Scientist: The target is a carboxypeptidase regulatory-like domain-containing protein from Planctomycetota.

Its sequence is: MSKERLEQMSGEALKELVPVSGVVKVDGAPQAGVNLYLYDEAGTREITSARTDAEGKYCWSTYQACDGLPAGSYLLAFDYIPKPRKNDTGVDLFRGKYRNPRTGKYKLTVVAGTPQTDVNYEFEMGKSK

The starting nanobody, numbered sequentially along its chain, is: QVQLVESGGGLVQPGRSLRLSCAASGYISSFNRMAWYRQAPGKQRELVASIISSDYTRYADSVKGRFTISRDNGKNTVYLQMNSLKPEDTAVYYCNVNGLLYWGQGTQVTVSS

Colleague: All the structures and outcomes here are model predictions, untested by experiment.

Scientist: The first mutant combines Y27A, S29R and R33E in CDR1. Tyr27 rests on target Leu14 and Tyr63, and Ser29 hydrogen-bonds to target Tyr63 and Gln64. Arg33 forms a salt bridge with target Glu46 and touches Ile47, Thr48 and Ser49. Is predicted binding stronger or weaker?

Colleague: Much weaker, with no reliable binding position. Putting an acid beside target Glu46 could turn attraction into repulsion, but the three replacements share the result.

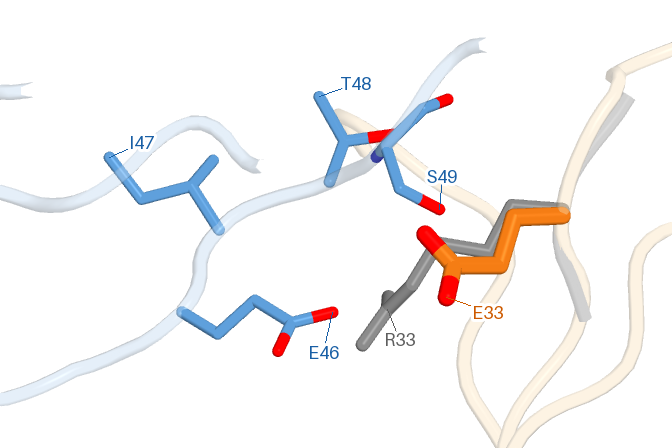
R33E overlaid on the starting pose near target Glu46 and Ile47, with the old side chain gray, the new one orange and target residues blue. The close-ups each come from a single predicted structure, whose polar contacts are dashed; the text follows the consensus of the predictions, so the two can differ.

Scientist: Binder Ile52, in CDR2, lies against target Ser49. How does I52Y stack up against the incumbent, our best design so far?

Colleague: Far behind it in predicted binding, and its placement is uncertain. A long aromatic ring may not fit where the compact isoleucine meets the target strand.

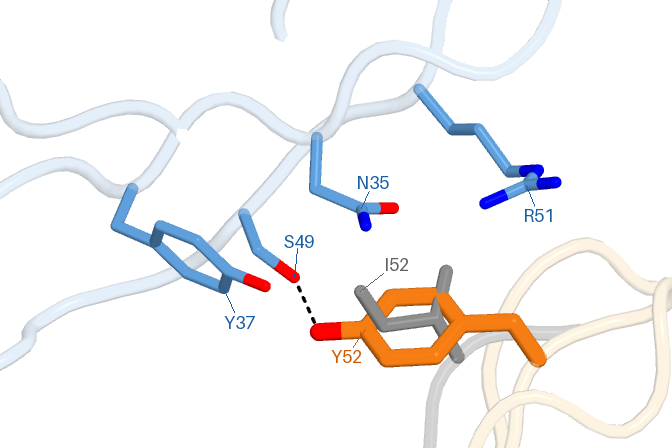
I52Y with target Asn35, Tyr37, Ser49 and Arg51.

Scientist: Suppose someone swaps in R33L alone, replacing the arginine that pairs with target Glu46. Would that be an upgrade?

Colleague: No, a large predicted downgrade, with no dependable pose. Leucine can offer neither a salt bridge nor a side-chain hydrogen bond, so the arginine's polar tip probably matters.

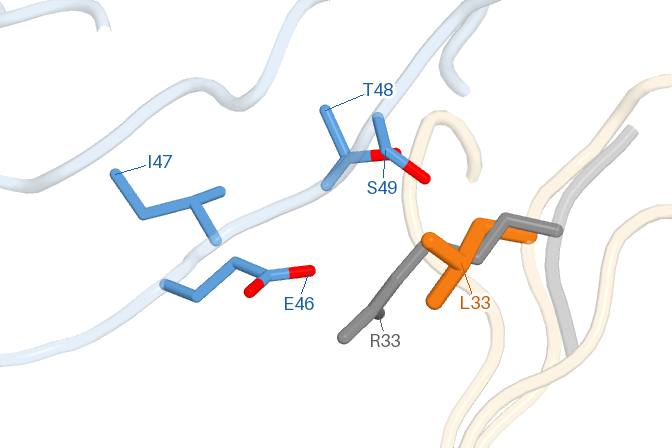
R33L overlaid on the starting pose beside target Glu46, Ile47, Thr48 and Ser49.

Scientist: Take I28R, Y56W and R58P. In CDR1, Ile28 touches target Tyr63. In CDR2, Tyr56 hydrogen-bonds to target Asn35 and Tyr37 and leans on Ile81 and Pro84, while Arg58 meets target Tyr37 and pairs with Glu46. What happens to binding?

Colleague: It probably deteriorates sharply, and no clear complex emerges. Proline removes a charge and constrains the backbone, while tryptophan adds bulk. Either could contribute, as could Arg28.

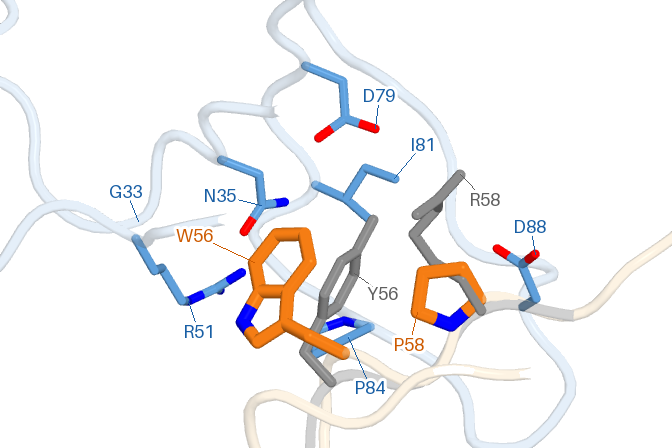
Y56W and R58P overlaid on the starting pose near target Asn35, Ile81, Pro84 and Asp88.

Scientist: Ser30, in CDR1, makes a backbone hydrogen bond with target Tyr63 and nestles against Gln64 and Ala65. Rate S30Y as positive, negative or null for affinity.

Colleague: Most likely strongly negative, with no trustworthy placement. Backbones that approach so closely may leave little room for a ring.

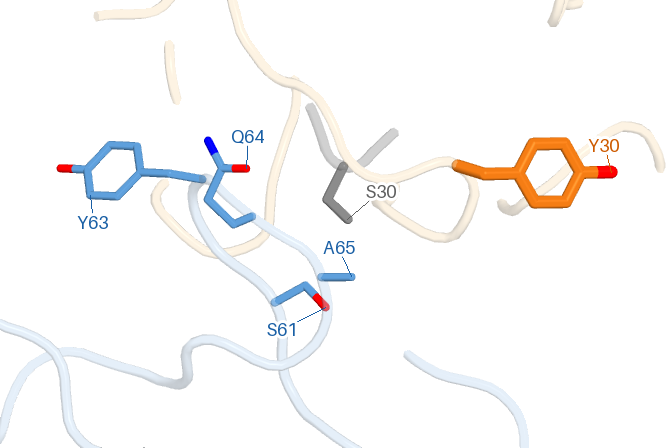
S30Y overlaid on the starting pose near target Tyr63, Gln64 and Ala65.

Scientist: In CDR3, Leu100 sits against target Thr62 and Tyr63. Pick the word for L100N's predicted binding: stronger or weaker?

Colleague: Stronger, so it becomes the incumbent. Asn100 makes a backbone-to-backbone hydrogen bond with target Thr62. Binder Tyr27 also gains contact with target Leu6, and framework Tyr37 and Leu47 with target Ile47 and Glu46, respectively. In exchange, binder Ile28 loses its contact with target Tyr63, Ser30 its bond to that residue, and Asn98 its bond to target Thr62. Since the new bond at 100 uses the backbone, asparagine may help by letting the loop settle differently.

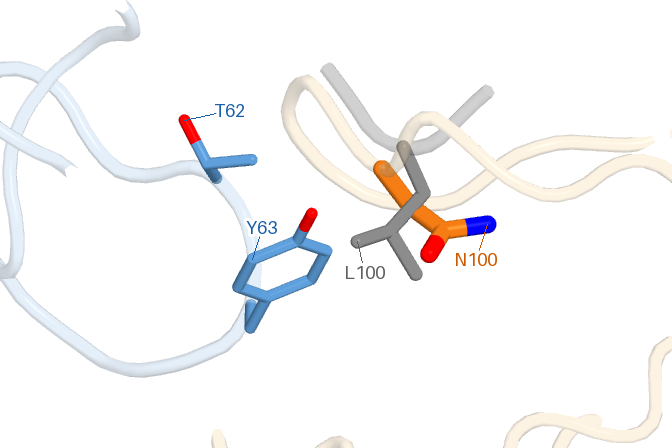
L100N beside target Thr62 and Tyr63.

Scientist: Now combine S30G, T57P and N100L. Ser30 touches target Gln64 and Ala65, CDR2's Thr57 only grazes target Arg85 and Asp88, and Asn100 has its new bond. How does this mutant compare with the incumbent?

Colleague: It is predicted to fall far behind, with no settled pose. Restoring leucine presumably undoes the last gain, but the starting design does dock with Leu100, so the other replacements may add to the damage.

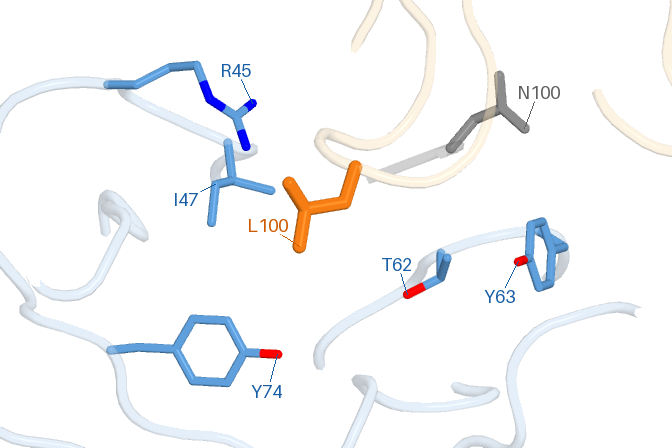
N100L overlaid on the incumbent's pose near target Ile47, Thr62 and Tyr63.

Scientist: CDR3's Tyr102 contacts target Glu12, Leu14 and Tyr63 and hydrogen-bonds to the backbone of Ala13. Would Y102K be an upgrade?

Colleague: No, more of a wash in the predictions, so we keep tyrosine. Lys102 still touches target Glu12 and Leu14 and bonds to the Glu12 backbone. Binder Asn100 gains contact with target Tyr63, while binder Tyr27 loses target Leu6, Leu14 and Tyr63. Lysine's long chain may supply enough packing to stand in for the ring.

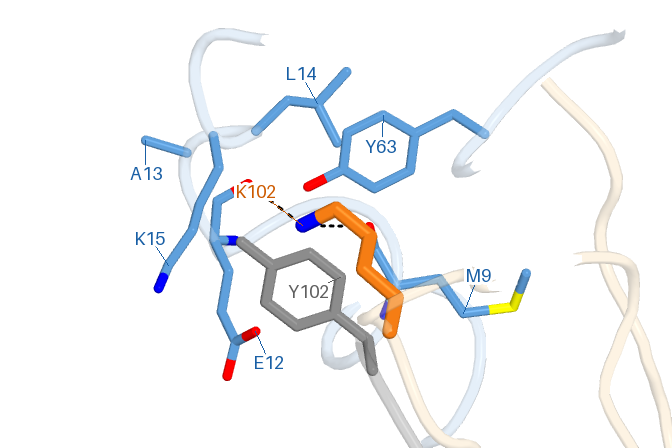
Y102K with target Glu12, Ala13, Leu14 and Tyr63.

Scientist: Binder Arg33 still pairs with target Glu46, lies along Thr48 and Ser49, and now hydrogen-bonds to Ser49. What happens to binding with R33W?

Colleague: It probably drops steeply, and the mutant has no convincing pose. With both tryptophan and leucine faring badly, hydrophobic bulk seems a poor substitute for a flexible, positively charged side chain.

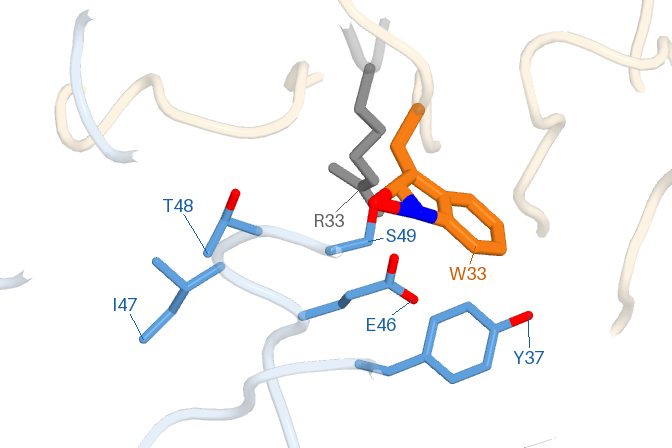
R33W with target Glu46, Thr48 and Ser49.

Scientist: Leu101, in CDR3, rests on target Lys15. Is L101H positive, negative or null for affinity?

Colleague: Negative, most likely. His101 keeps that contact and adds packing and a hydrogen bond with target Tyr63. Binder Tyr27 and Thr57 gain bonds to target Gln64 and Lys86, respectively, while binder Tyr56 loses one to target Asp79. These contacts don't explain the decline, though burying a more polar side chain may carry a cost.

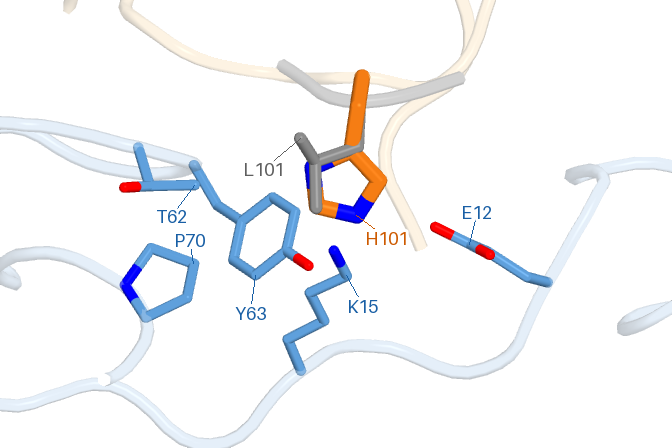
L101H near target Lys15, Thr62 and Tyr63.

Scientist: Consider Y56F, T57P and Y59L, all in CDR2. Tyr56 hydrogen-bonds to target Asn35, Tyr37 and Asp79 and touches Ile81 and Pro84. Thr57 brushes target Arg85 and Asp88, and Tyr59 lies on target Asn87 and Asp88, with a backbone bond to the latter. Stronger or weaker?

Colleague: Stronger, by prediction, and all three enter the new incumbent. Phe56 gives up the hydrogen bonds and lies against target Arg51 and Pro84. Pro57 meets target Lys86, and Leu59 keeps the old contacts, including the backbone bond. Elsewhere, binder Asn100 gains target Tyr63, and binder Tyr27 loses target Leu6, Leu14 and Tyr63. Nonpolar packing and a stiffer backbone may suit this target loop, but no single replacement can take the credit.

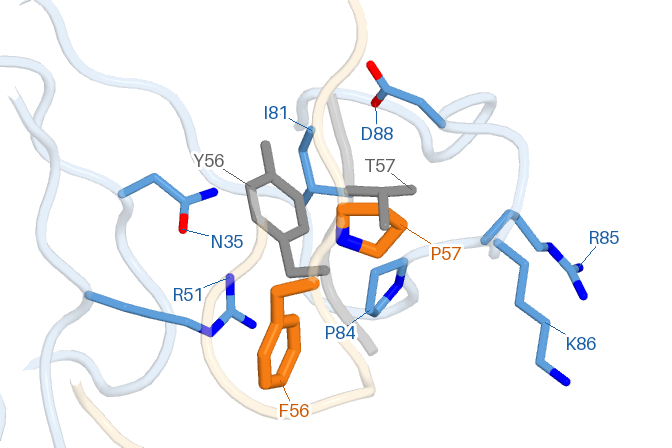
Y56F and T57P near target Arg51, Pro84 and Lys86.

Scientist: How does a mutant with S30G, I52Y and N100L stack up? Ser30 now has no lasting contact, Ile52 touches target Ala50, and Asn100 bonds to target Thr62 and rests on Tyr63.

Colleague: Far behind in predicted binding, without a credible pose. Tyr52 is a suspect from its earlier showing, and losing Asn100 may compound the problem.

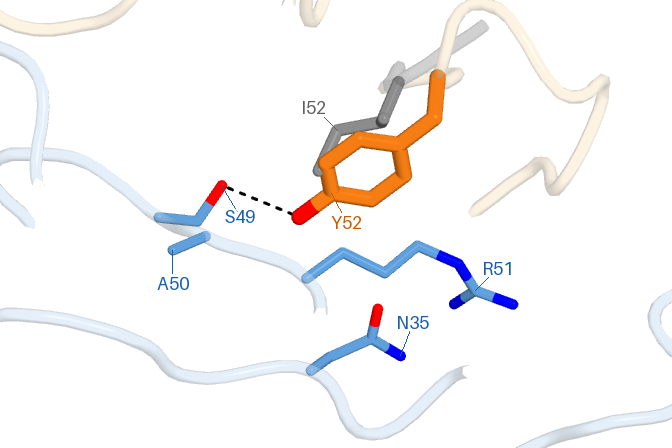
I52Y with target Asn35, Ser49, Ala50 and Arg51.

Scientist: Suppose we use S30G, S53G and N100L. Neither Ser30 nor CDR2's Ser53 holds onto the target, while Asn100 engages target Thr62 and Tyr63. An upgrade?

Colleague: No, a severe predicted downgrade, again with uncertain docking. Glycines could loosen the loops even where serine touches nothing. Every mutant pairing S30G with N100L fares badly, but their effects can't be separated.

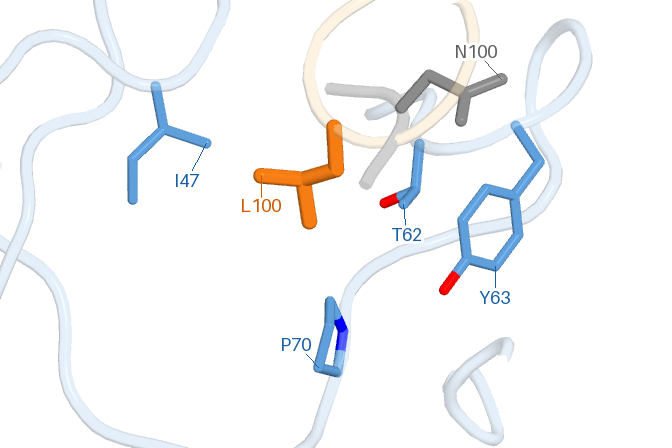
N100L near target Ile47, Thr62, Tyr63 and Pro70.

Scientist: What happens with I52Y alone on this incumbent, where the isoleucine sits against target Ala50?

Colleague: Binding probably deteriorates greatly. Tyr52 hydrogen-bonds to target Tyr37 and Asp79 and touches Ile81, but with the nanobody docked differently. The ring seems incompatible with the incumbent's arrangement, and its new bonds evidently don't compensate.

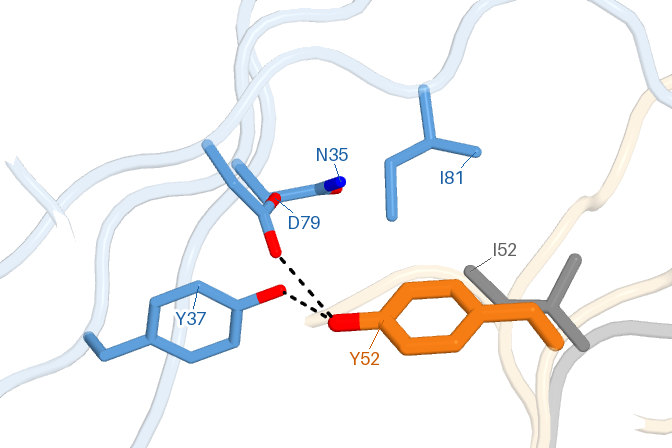
I52Y with target Asn35, Tyr37, Asp79 and Ile81, the old binder overlaid on the mutant's pose.

Scientist: Rate R33E, N100H and L101N together for affinity. Arg33 holds target Glu46, Thr48 and Ser49, Asn100 meets target Thr62 and Tyr63, and Leu101 lies on target Lys15 and Tyr63.

Colleague: Negative, most likely. The nanobody adopts another pose, in which none of the three new residues keeps a stable contact. Reversing the charge at 33 is a plausible cause, though the CDR3 replacements also disturb contact sites.

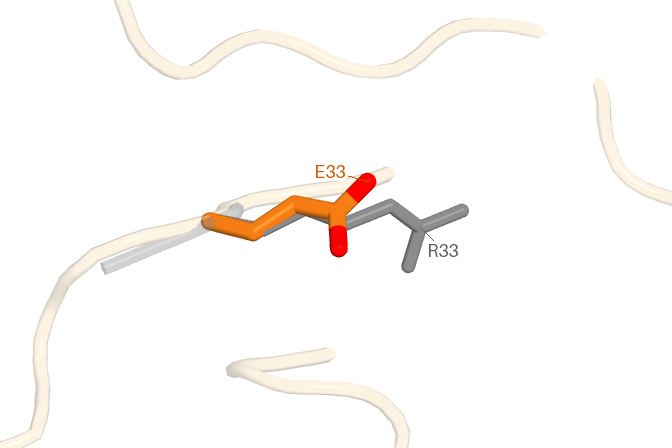
R33E with the old binder overlaid on the mutant's pose and no target residue near enough to draw.

Scientist: Next come R33I, I52F and R58Y. Arg33 pairs with target Glu46, and Ile52 touches target Ala50. Arg58 now forms salt bridges with target Asp79 and Asp88 and hydrogen-bonds to target Tyr37, though it sits near the like-charged Arg99. Stronger or weaker?

Colleague: Much weaker, by prediction, with no well-defined complex. Removing both arginines leaves three target acids without those partners, and position 52 again receives a ring. Any of these could be responsible.

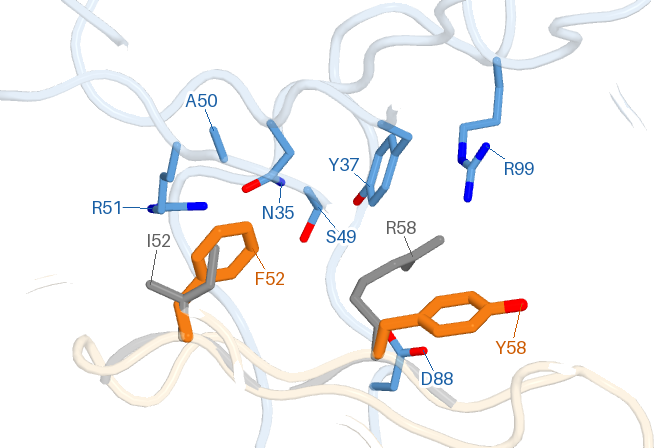
R58Y and I52F overlaid on the incumbent's pose near target Tyr37, Ala50, Asp88 and Arg99.

Scientist: Take I52S with V97L and G99N in CDR3. Ile52 contacts target Ala50, Val97 skims target Thr62, and Gly99 shares a backbone hydrogen bond with target Ser61. How does this compare with the incumbent?

Colleague: Far behind it in modelled binding. The pose shifts, Ser52 and Leu97 have no persistent contacts, and Asn99 only grazes target Ile47 and Thr62. Binder Arg33 loses target Ser49, and binder Asn98 loses its bond to target Thr48. Binder Phe56 gains target Asn35 and Ile81, and framework Thr68 reaches target Lys86. Serine may be too small at 52, or a side chain at 99 may obstruct the close backbone approach.

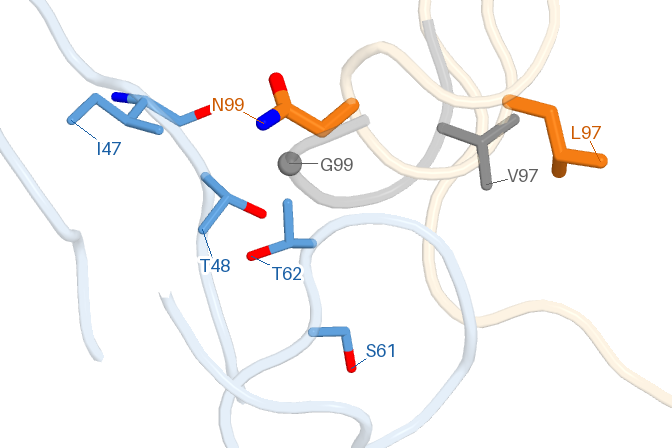
G99N and V97L near target Ile47, Thr48, Ser61 and Thr62.

Scientist: Which design comes out best overall?

Colleague: The one carrying Y56F, T57P, Y59L and L100N. It is predicted to bind far better than the start, with a confidently modelled interface.

Its sequence is: QVQLVESGGGLVQPGRSLRLSCAASGYISSFNRMAWYRQAPGKQRELVASIISSDFPRLADSVKGRFTISRDNGKNTVYLQMNSLKPEDTAVYYCNVNGNLYWGQGTQVTVSS

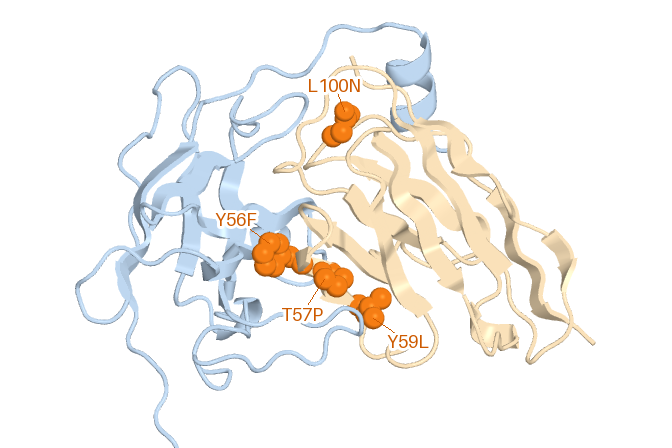
The whole final complex, with the target pale blue, the binder pale orange and side chains that differ from the start as orange spheres.

Scientist: So what does this target want from a binder?

Colleague: The predictions favor positive partners for its acids: binder Arg33 for target Glu46, and binder Arg58 and Lys64 for target Asp88, with Arg58 also reaching Asp79. The evidence is firmest for Arg33. In CDR2, they favor compact, nonpolar Ile52 against target Ala50, and Phe56, Pro57 and Leu59 as a set along the target loop from Pro84 to Asp88.

In CDR3, they favor Asn98, Gly99 and Asn100, whose backbones bond to target Thr48, Ser61 and Thr62, respectively. Leucine is preferred to histidine at 101, while 102 accepts tyrosine or lysine. They argue against removing the positive charge at 33, putting a ring at 52, or combining Gly30 with Leu100, and tyrosine at 30 looks too bulky in the starting design. Extra hydrogen bonds alone are no guarantee of better predicted binding.